Interviewer: What surface does the binder cover on this target, a phosphohydrolase from a Bacteroidales bacterium?

Designer: A largely helical, hydrophobic face, bordered by loops and charged side chains. Nothing here is made or measured; structures and binding outcomes alike are computed.

Interviewer: The target sequence is: MVARELHSGQKDKGGHDYFESHLLPVAKSGCSWKEKFVGFLHDAVEDTDYPLEVILQKVQSTLDSLAQRRDDAWKDEFHLIPPPGNSIFFPSEDDWKEIEEALKLLNHNTAPDRESYICRFRGHRLALQVKLNDMRSNMDISRIPSPSPRDLERLERYKSEYNTLTEMLRDTYK

Our first parent, a 75-residue minibinder with three helices, is: SSSEELQEEFEDLVLEVIEEYLEESGDEDDIADEIMIAILMAIASQIYETMKNGDEDAEDKAAKLKDILKEILNN

This is the structural model for those sequences.
Amino acid sequence: MVARELHSGQKDKGGHDYFESHLLPVAKSGCSWKEKFVGFLHDAVEDTDYPLEVILQKVQSTLDSLAQRRDDAWKDEFHLIPPPGNSIFFPSEDDWKEIEEALKLLNHNTAPDRESYICRFRGHRLALQVKLNDMRSNMDISRIPSPSPRDLERLERYKSEYNTLTEMLRDTYK
Amino acid sequence: SSSEELQEEFEDLVLEVIEEYLEESGDEDDIADEIMIAILMAIASQIYETMKNGDEDAEDKAAKLKDILKEILNN
């Protein structure tokens, strides 16, 4: 996806190109904080040479840094940096496990082939939600004004995979 | 509906704060910016979920969110 490459280093184009091409689509996709969080971090994993484990360490380091800041009036009222364990505004241990699993599943570089990549999403609601959000953006045919036969073949594959993943997501609510 | 308008207003405010952060950060590590953005969006979404059923009007809620995010970024 073109948007993924732009967000990894594009602050110097006035910020607005990065904002409109990356931040707005991700911010407007998905409803939950977990979907947004995984969506942004997935783009970081795909666009860098860092292993997933290193990115997760950097995320935790940043969260620890924010927890060191002390403005108790607003932090206590809104629980922005609560005690470890359970958090409205901080990933709990269970949330973190779900986020980490989703990021692993979304990283296509760790799958041996496309079929295996798609099939491994079964049963993983958050990963399915994020993948489907991403695919809806990529299935916009208006972004390819004169599609080649190769472009049309890729779109048909996307449609088939989208349907498969949608059924898997539906199954997680049973 | 007013619920959908409130959510859009929160999202637009969060993106405005993030845009200001990116303009001020300069040529720092791009991965650090992406991580901070991910964290800010998650925090903002959690705040919205906590506040969306309260009695305060949308303007007051948005002002509180903006203040919280700016303090996080500036402290």

Is a candidate with E23P and I39N a gain or a loss for binding?

Designer: A large predicted loss, with no reliable placement on the target. Binder E23, in helix 1, only grazes target G14 and H16, while I39, in helix 2, rests against T62 and L63. Proline may disrupt the helix, and asparagine may be too polar there; either could be responsible.

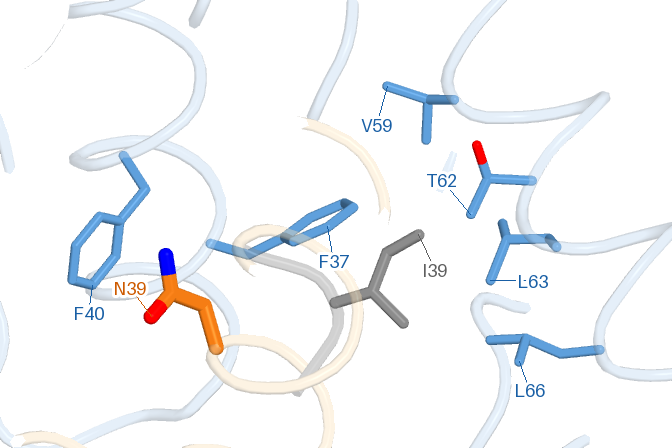
I39N laid onto the parent's pose near target T62 and L63, with the old side chain gray, the new one orange and target residues blue. Each close-up shows one of several predicted models, with close polar atoms joined by dashes; some don't hold up in repeat predictions, and the text doesn't count them.

Interviewer: Does I68V, in helix 3, weaken or strengthen binding?

Designer: Neither; predicted binding holds steady. Isoleucine touches target W74 and F78, whereas the shorter valine meets A73 and E77. The exchange appears even, and the parent stays.

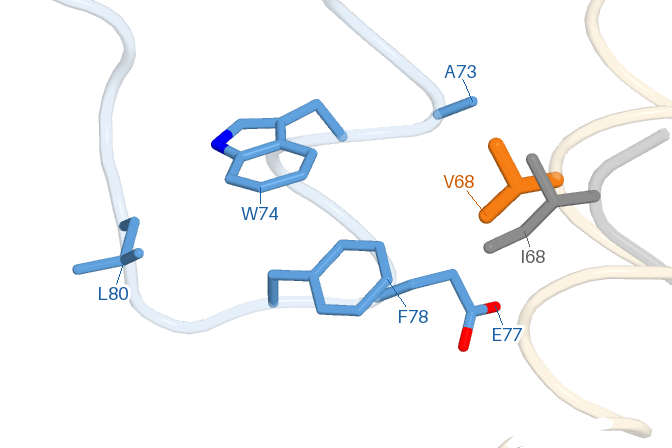
I68V near target A73, W74, E77 and F78.

Interviewer: How would you describe the impact of E71K, also in helix 3?

Designer: Positive, by prediction. Glutamate hydrogen-bonds to target W74. Lysine instead touches A73 and forms salt bridges with D76 and E77, as the pose shifts and binder K64 leaves F78. A positive charge probably suits this acidic patch better. This becomes the parent.

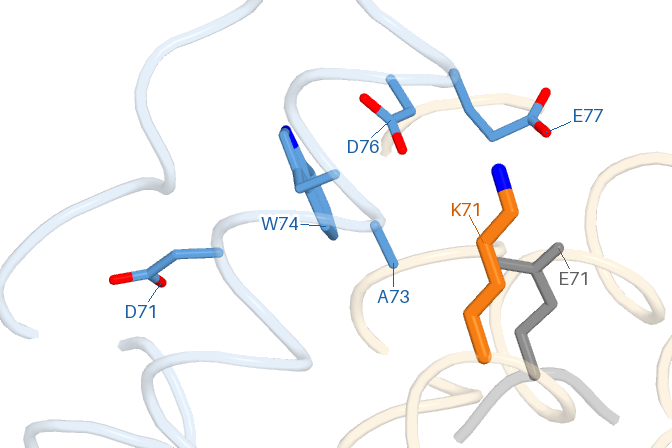
E71K beside target A73, W74, D76 and E77.

Interviewer: Which binds more tightly, an A42Y candidate or the parent?

Designer: The parent is expected to. This helix 2 alanine nestles against target W33, F37 and I88. Tyrosine reaches L63 and P91 and hydrogen-bonds to the backbone from I88 to F90. But the binder shifts, separating its M36 from target T62 and its S45 from K36. The ring's bulk may cost more than its contacts repay.

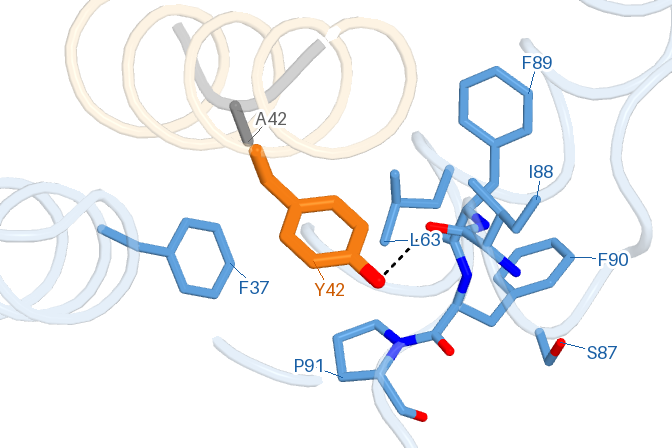
A42Y among target F37, L63 and I88 to P91.

Interviewer: Do I35N and A38F together bring a gain or a loss?

Designer: A heavy loss in the prediction, which finds no dependable pose. In helix 2, I35 lies against target K58 and V59, and A38 against F37 and L41. Lost hydrophobic contact, crowding by phenylalanine, or both could explain it.

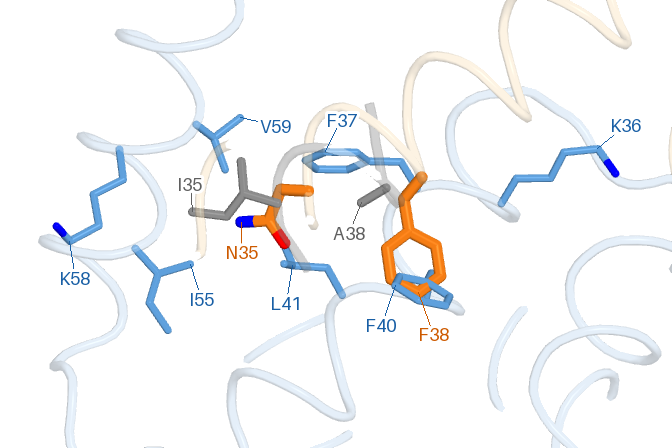
I35N and A38F laid onto the parent's pose near target F37, L41, K58 and V59.

Interviewer: Does I43F, in helix 2, weaken or strengthen binding?

Designer: Neither, as modelled. Phenylalanine keeps isoleucine's contacts with target I88 and F89 and adds R70. There seems to be room for a ring but no reward, so isoleucine stays.

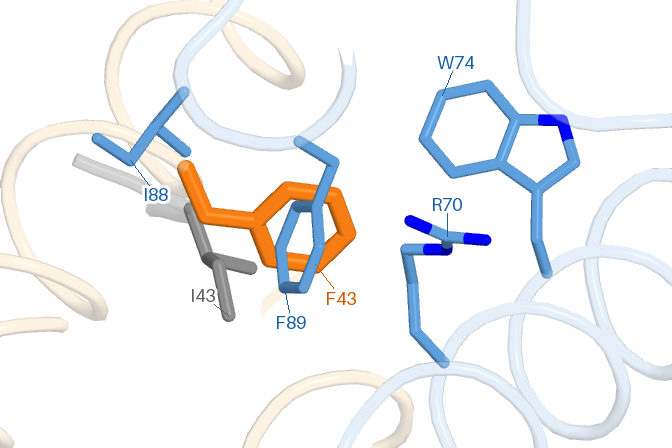
I43F beside target R70, I88 and F89.

Interviewer: What is the impact of M41D, in the same helix?

Designer: Strongly negative, the prediction says, and the binder has no convincing position. Methionine only brushes target A27 and K36 in this parent, so lost contacts hardly explain it. Aspartate may bring an unwelcome charge beside the hydrophobic face, or destabilize the helix.

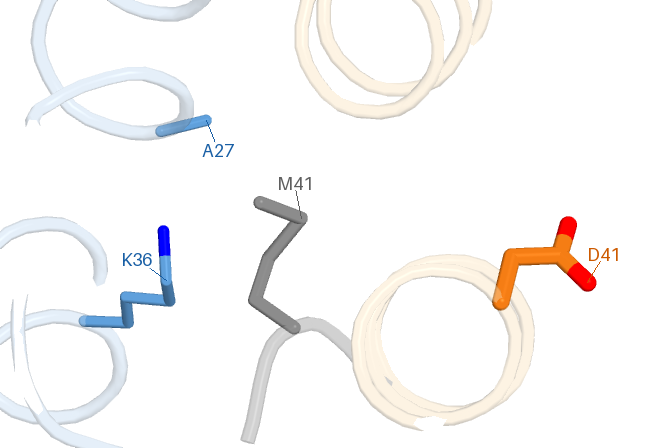
M41D laid onto the parent's pose near target A27 and K36.

Interviewer: Compare I39F with the parent. Which holds more tightly?

Designer: The parent, by a wide predicted margin. Isoleucine sits against target T62 and L63; phenylalanine keeps L63 but trades T62 for F37 and L66. The pose moves, breaking binder M51's contact with F78 and K71's salt bridge to D76. Hydrophobicity alone seems insufficient here; shape probably matters too.

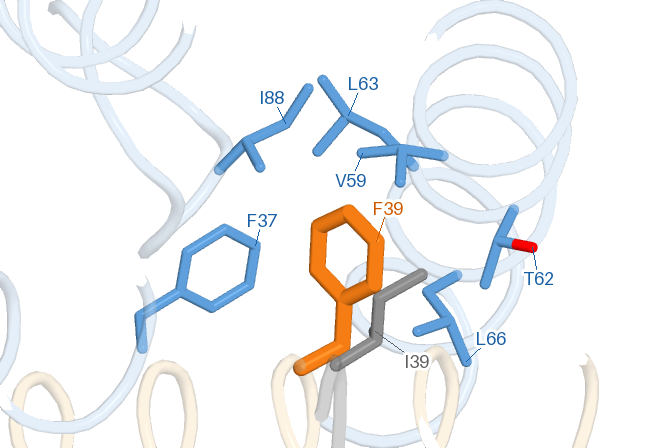
I39F among target F37, T62, L63 and L66.

Interviewer: Is G54M, in the loop after helix 2, a gain or a loss?

Designer: A predicted gain. Glycine makes no lasting contact, while methionine reaches target F78, plausibly covering more of its ring. Binder K64 also meets target E77, though K71 loses its salt bridge there. We carry this replacement forward.

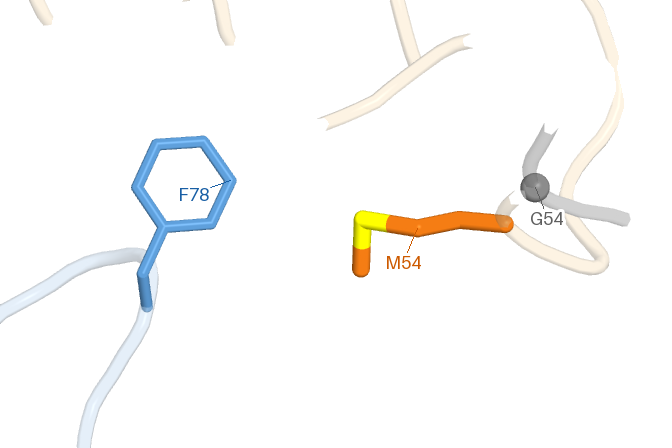
G54M beside target F78.

Interviewer: Does pairing E11D with D30P weaken or strengthen binding?

Designer: It is predicted to strengthen it. At position 11, in helix 1, aspartate keeps the salt bridge to target K36 but loses contact with K28. At 30, proline gives up contact with Y50. The contacts don't explain the gain. Proline might steady the start of helix 2, but neither replacement is isolated. Both enter the parent.

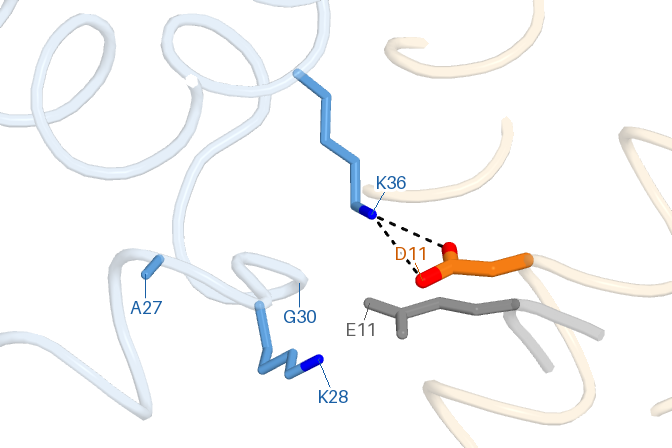
E11D near target K28 and K36.

Interviewer: How would you describe the impact of M41A with A42Y?

Designer: Negative, as computed. Binder M41 now touches target K36 and F40, and alanine keeps only F40. Tyrosine again reaches L63 and the loop backbone at I88 and F89. The pose shifts, and binder I35 and M36 leave T62, while I43 leaves I88. Trimming its neighbor apparently doesn't make the ring fit.

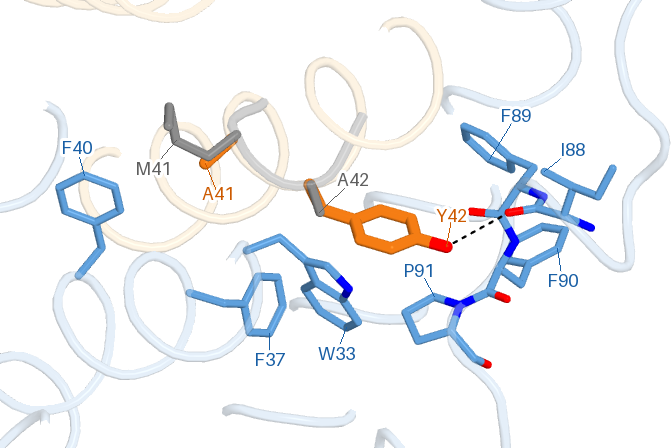
M41A and A42Y near target W33, F37, F40 and F89, with the old binder laid onto the new pose.

Interviewer: And which binds more tightly, this parent or a candidate adding only A42Y?

Designer: The parent, by far, in the prediction. Alanine touches target W33 and I88. Tyrosine extends to F37, L63 and P91 and hydrogen-bonds to F89's backbone, but the binder shifts, and its I35, I43 and S45 lose T62, I88 and W33 respectively. So tyrosine alone suffices for a loss, which M41A may have softened.

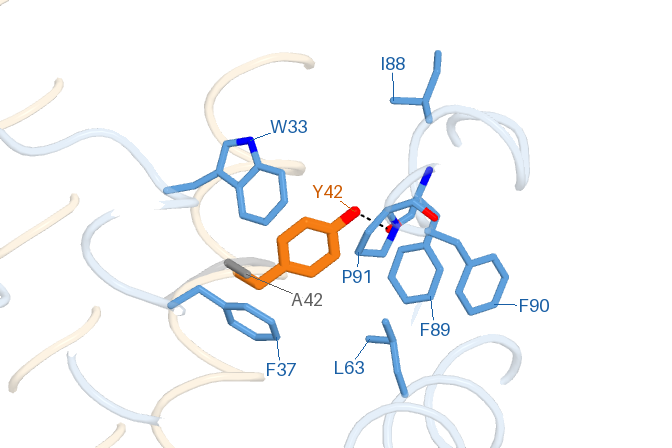
A42Y among target W33, F37, L63 and F89, with the old binder laid onto the new pose.

Interviewer: On the present parent, is I43F a gain or a loss?

Designer: A wash, by prediction. The ring again adds target R70 to the contacts with I88 and F89, suggesting either hydrophobic side chain serves. Isoleucine remains.

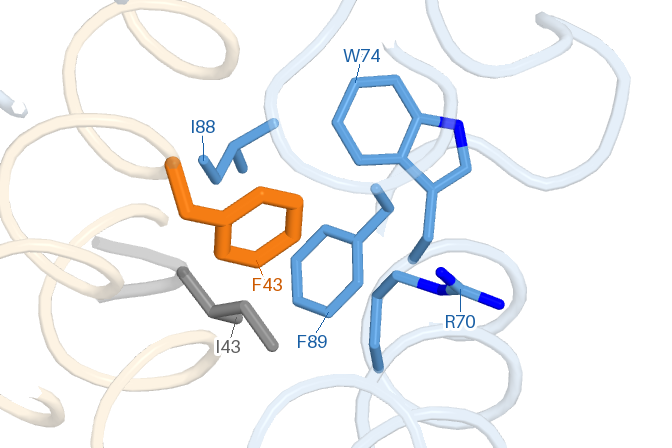
I43F near target R70, W74, I88 and F89.

Interviewer: Do D11E and S45N weaken or strengthen binding?

Designer: Neither; modelled binding is level. Glutamate regains target K28 and keeps the K36 salt bridge. In helix 2, asparagine retains serine's contacts with W33 and K36, adding hydrogen bonds to the backbone of C31 and W33. Those may merely replace bonds to water. Neither replacement is kept.

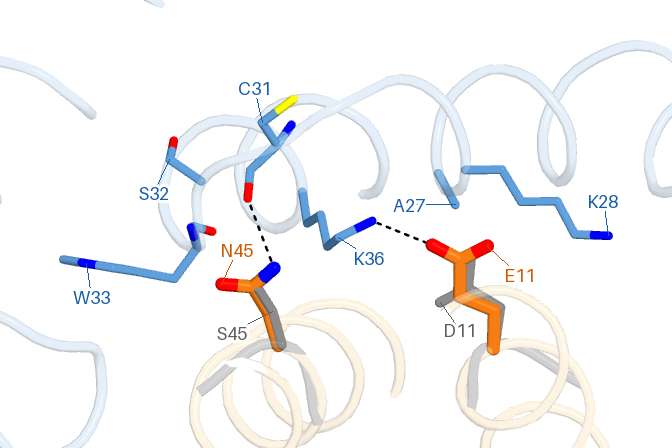
D11E and S45N near target K28, C31, W33 and K36, with the old binder laid onto the new pose.

Interviewer: What impact does S3Y have?

Designer: A negligible one, as predicted. At the start of helix 1, neither serine nor tyrosine makes steady contact with the target, which likely explains it. The parent stands.

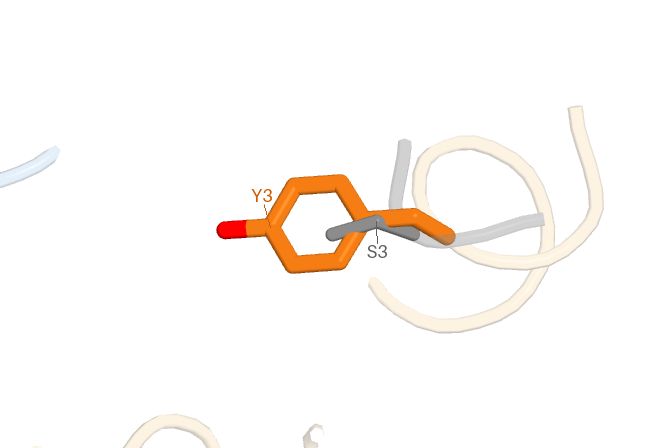
S3Y with the old binder laid onto the new pose and no target residue close enough to draw.

Interviewer: Compare A42Y plus I47L with the parent. Which is tighter?

Designer: The prediction favors the parent. At 47, in helix 2, leucine touches target W74 just as isoleucine does. Tyrosine hydrogen-bonds to the backbone of F89 and F90, while binder I35 and M36 lose T62 and I43 loses I88. That echoes the other tyrosine candidates, making the ring the likelier cause.

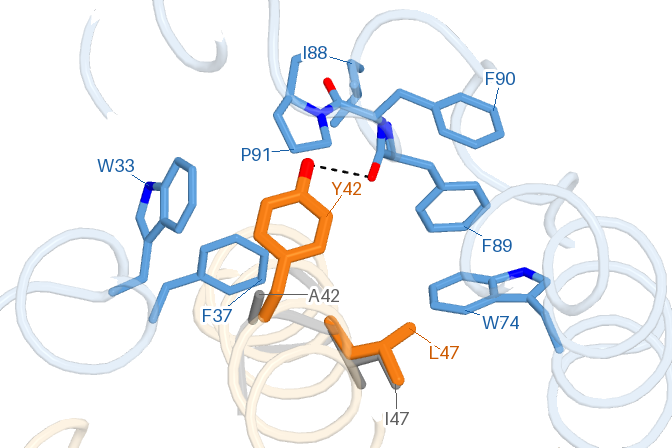
A42Y and I47L near target W33, W74, F89 and F90, with the old binder laid onto the new pose.

Interviewer: Is I37Y, in helix 2, a gain or a loss?

Designer: Seemingly neither, in the computed complex. Tyrosine preserves isoleucine's contact with target F40 and hydrogen-bonds to the backbone of M1. A bond to a possibly mobile chain end may be worth little. Isoleucine stays.

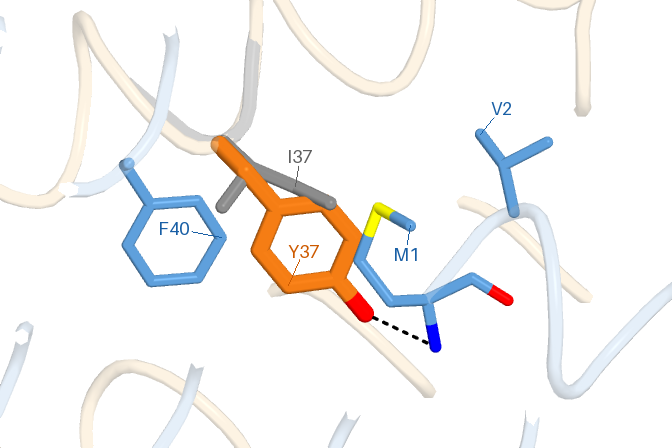
I37Y near target M1, V2 and F40, with the old binder laid onto the new pose.

Interviewer: Which design comes out best overall?

Designer: The one carrying E11D, D30P, G54M and E71K. It is predicted to bind far better than the start, with a confidently modelled interface. Its sequence is: SSSEELQEEFDDLVLEVIEEYLEESGDEDPIADEIMIAILMAIASQIYETMKNMDEDAEDKAAKLKDILKKILNN

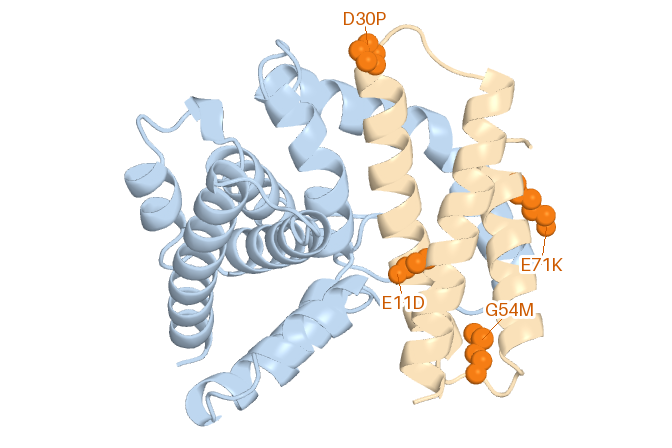
The final complex, target pale blue and binder pale orange, with side chains that differ from the start as orange spheres.

Interviewer: What does this target want from a binder?

Designer: The predictions favor a closely fitted hydrophobic face on helix 2. Binder I31, I35, M36 and I39 cover the target stretch from I55 to L66, I37 and M41 meet F40, and I43 meets I88 and F89. Small side chains at 38 and 42 sit against F37 and W33.

Around that core, they favor methionine at 54 reaching target F78, and lysine at 71 facing D76 and E77. An acidic residue at 11 pairs with K36. Positions 37 and 43 tolerate rings without benefit.

They disfavor tyrosine at 42, phenylalanine at 39 and aspartate at 41, along with the pairs E23P with I39N and I35N with A38F. Extra contacts seem no help when they unseat the central helix.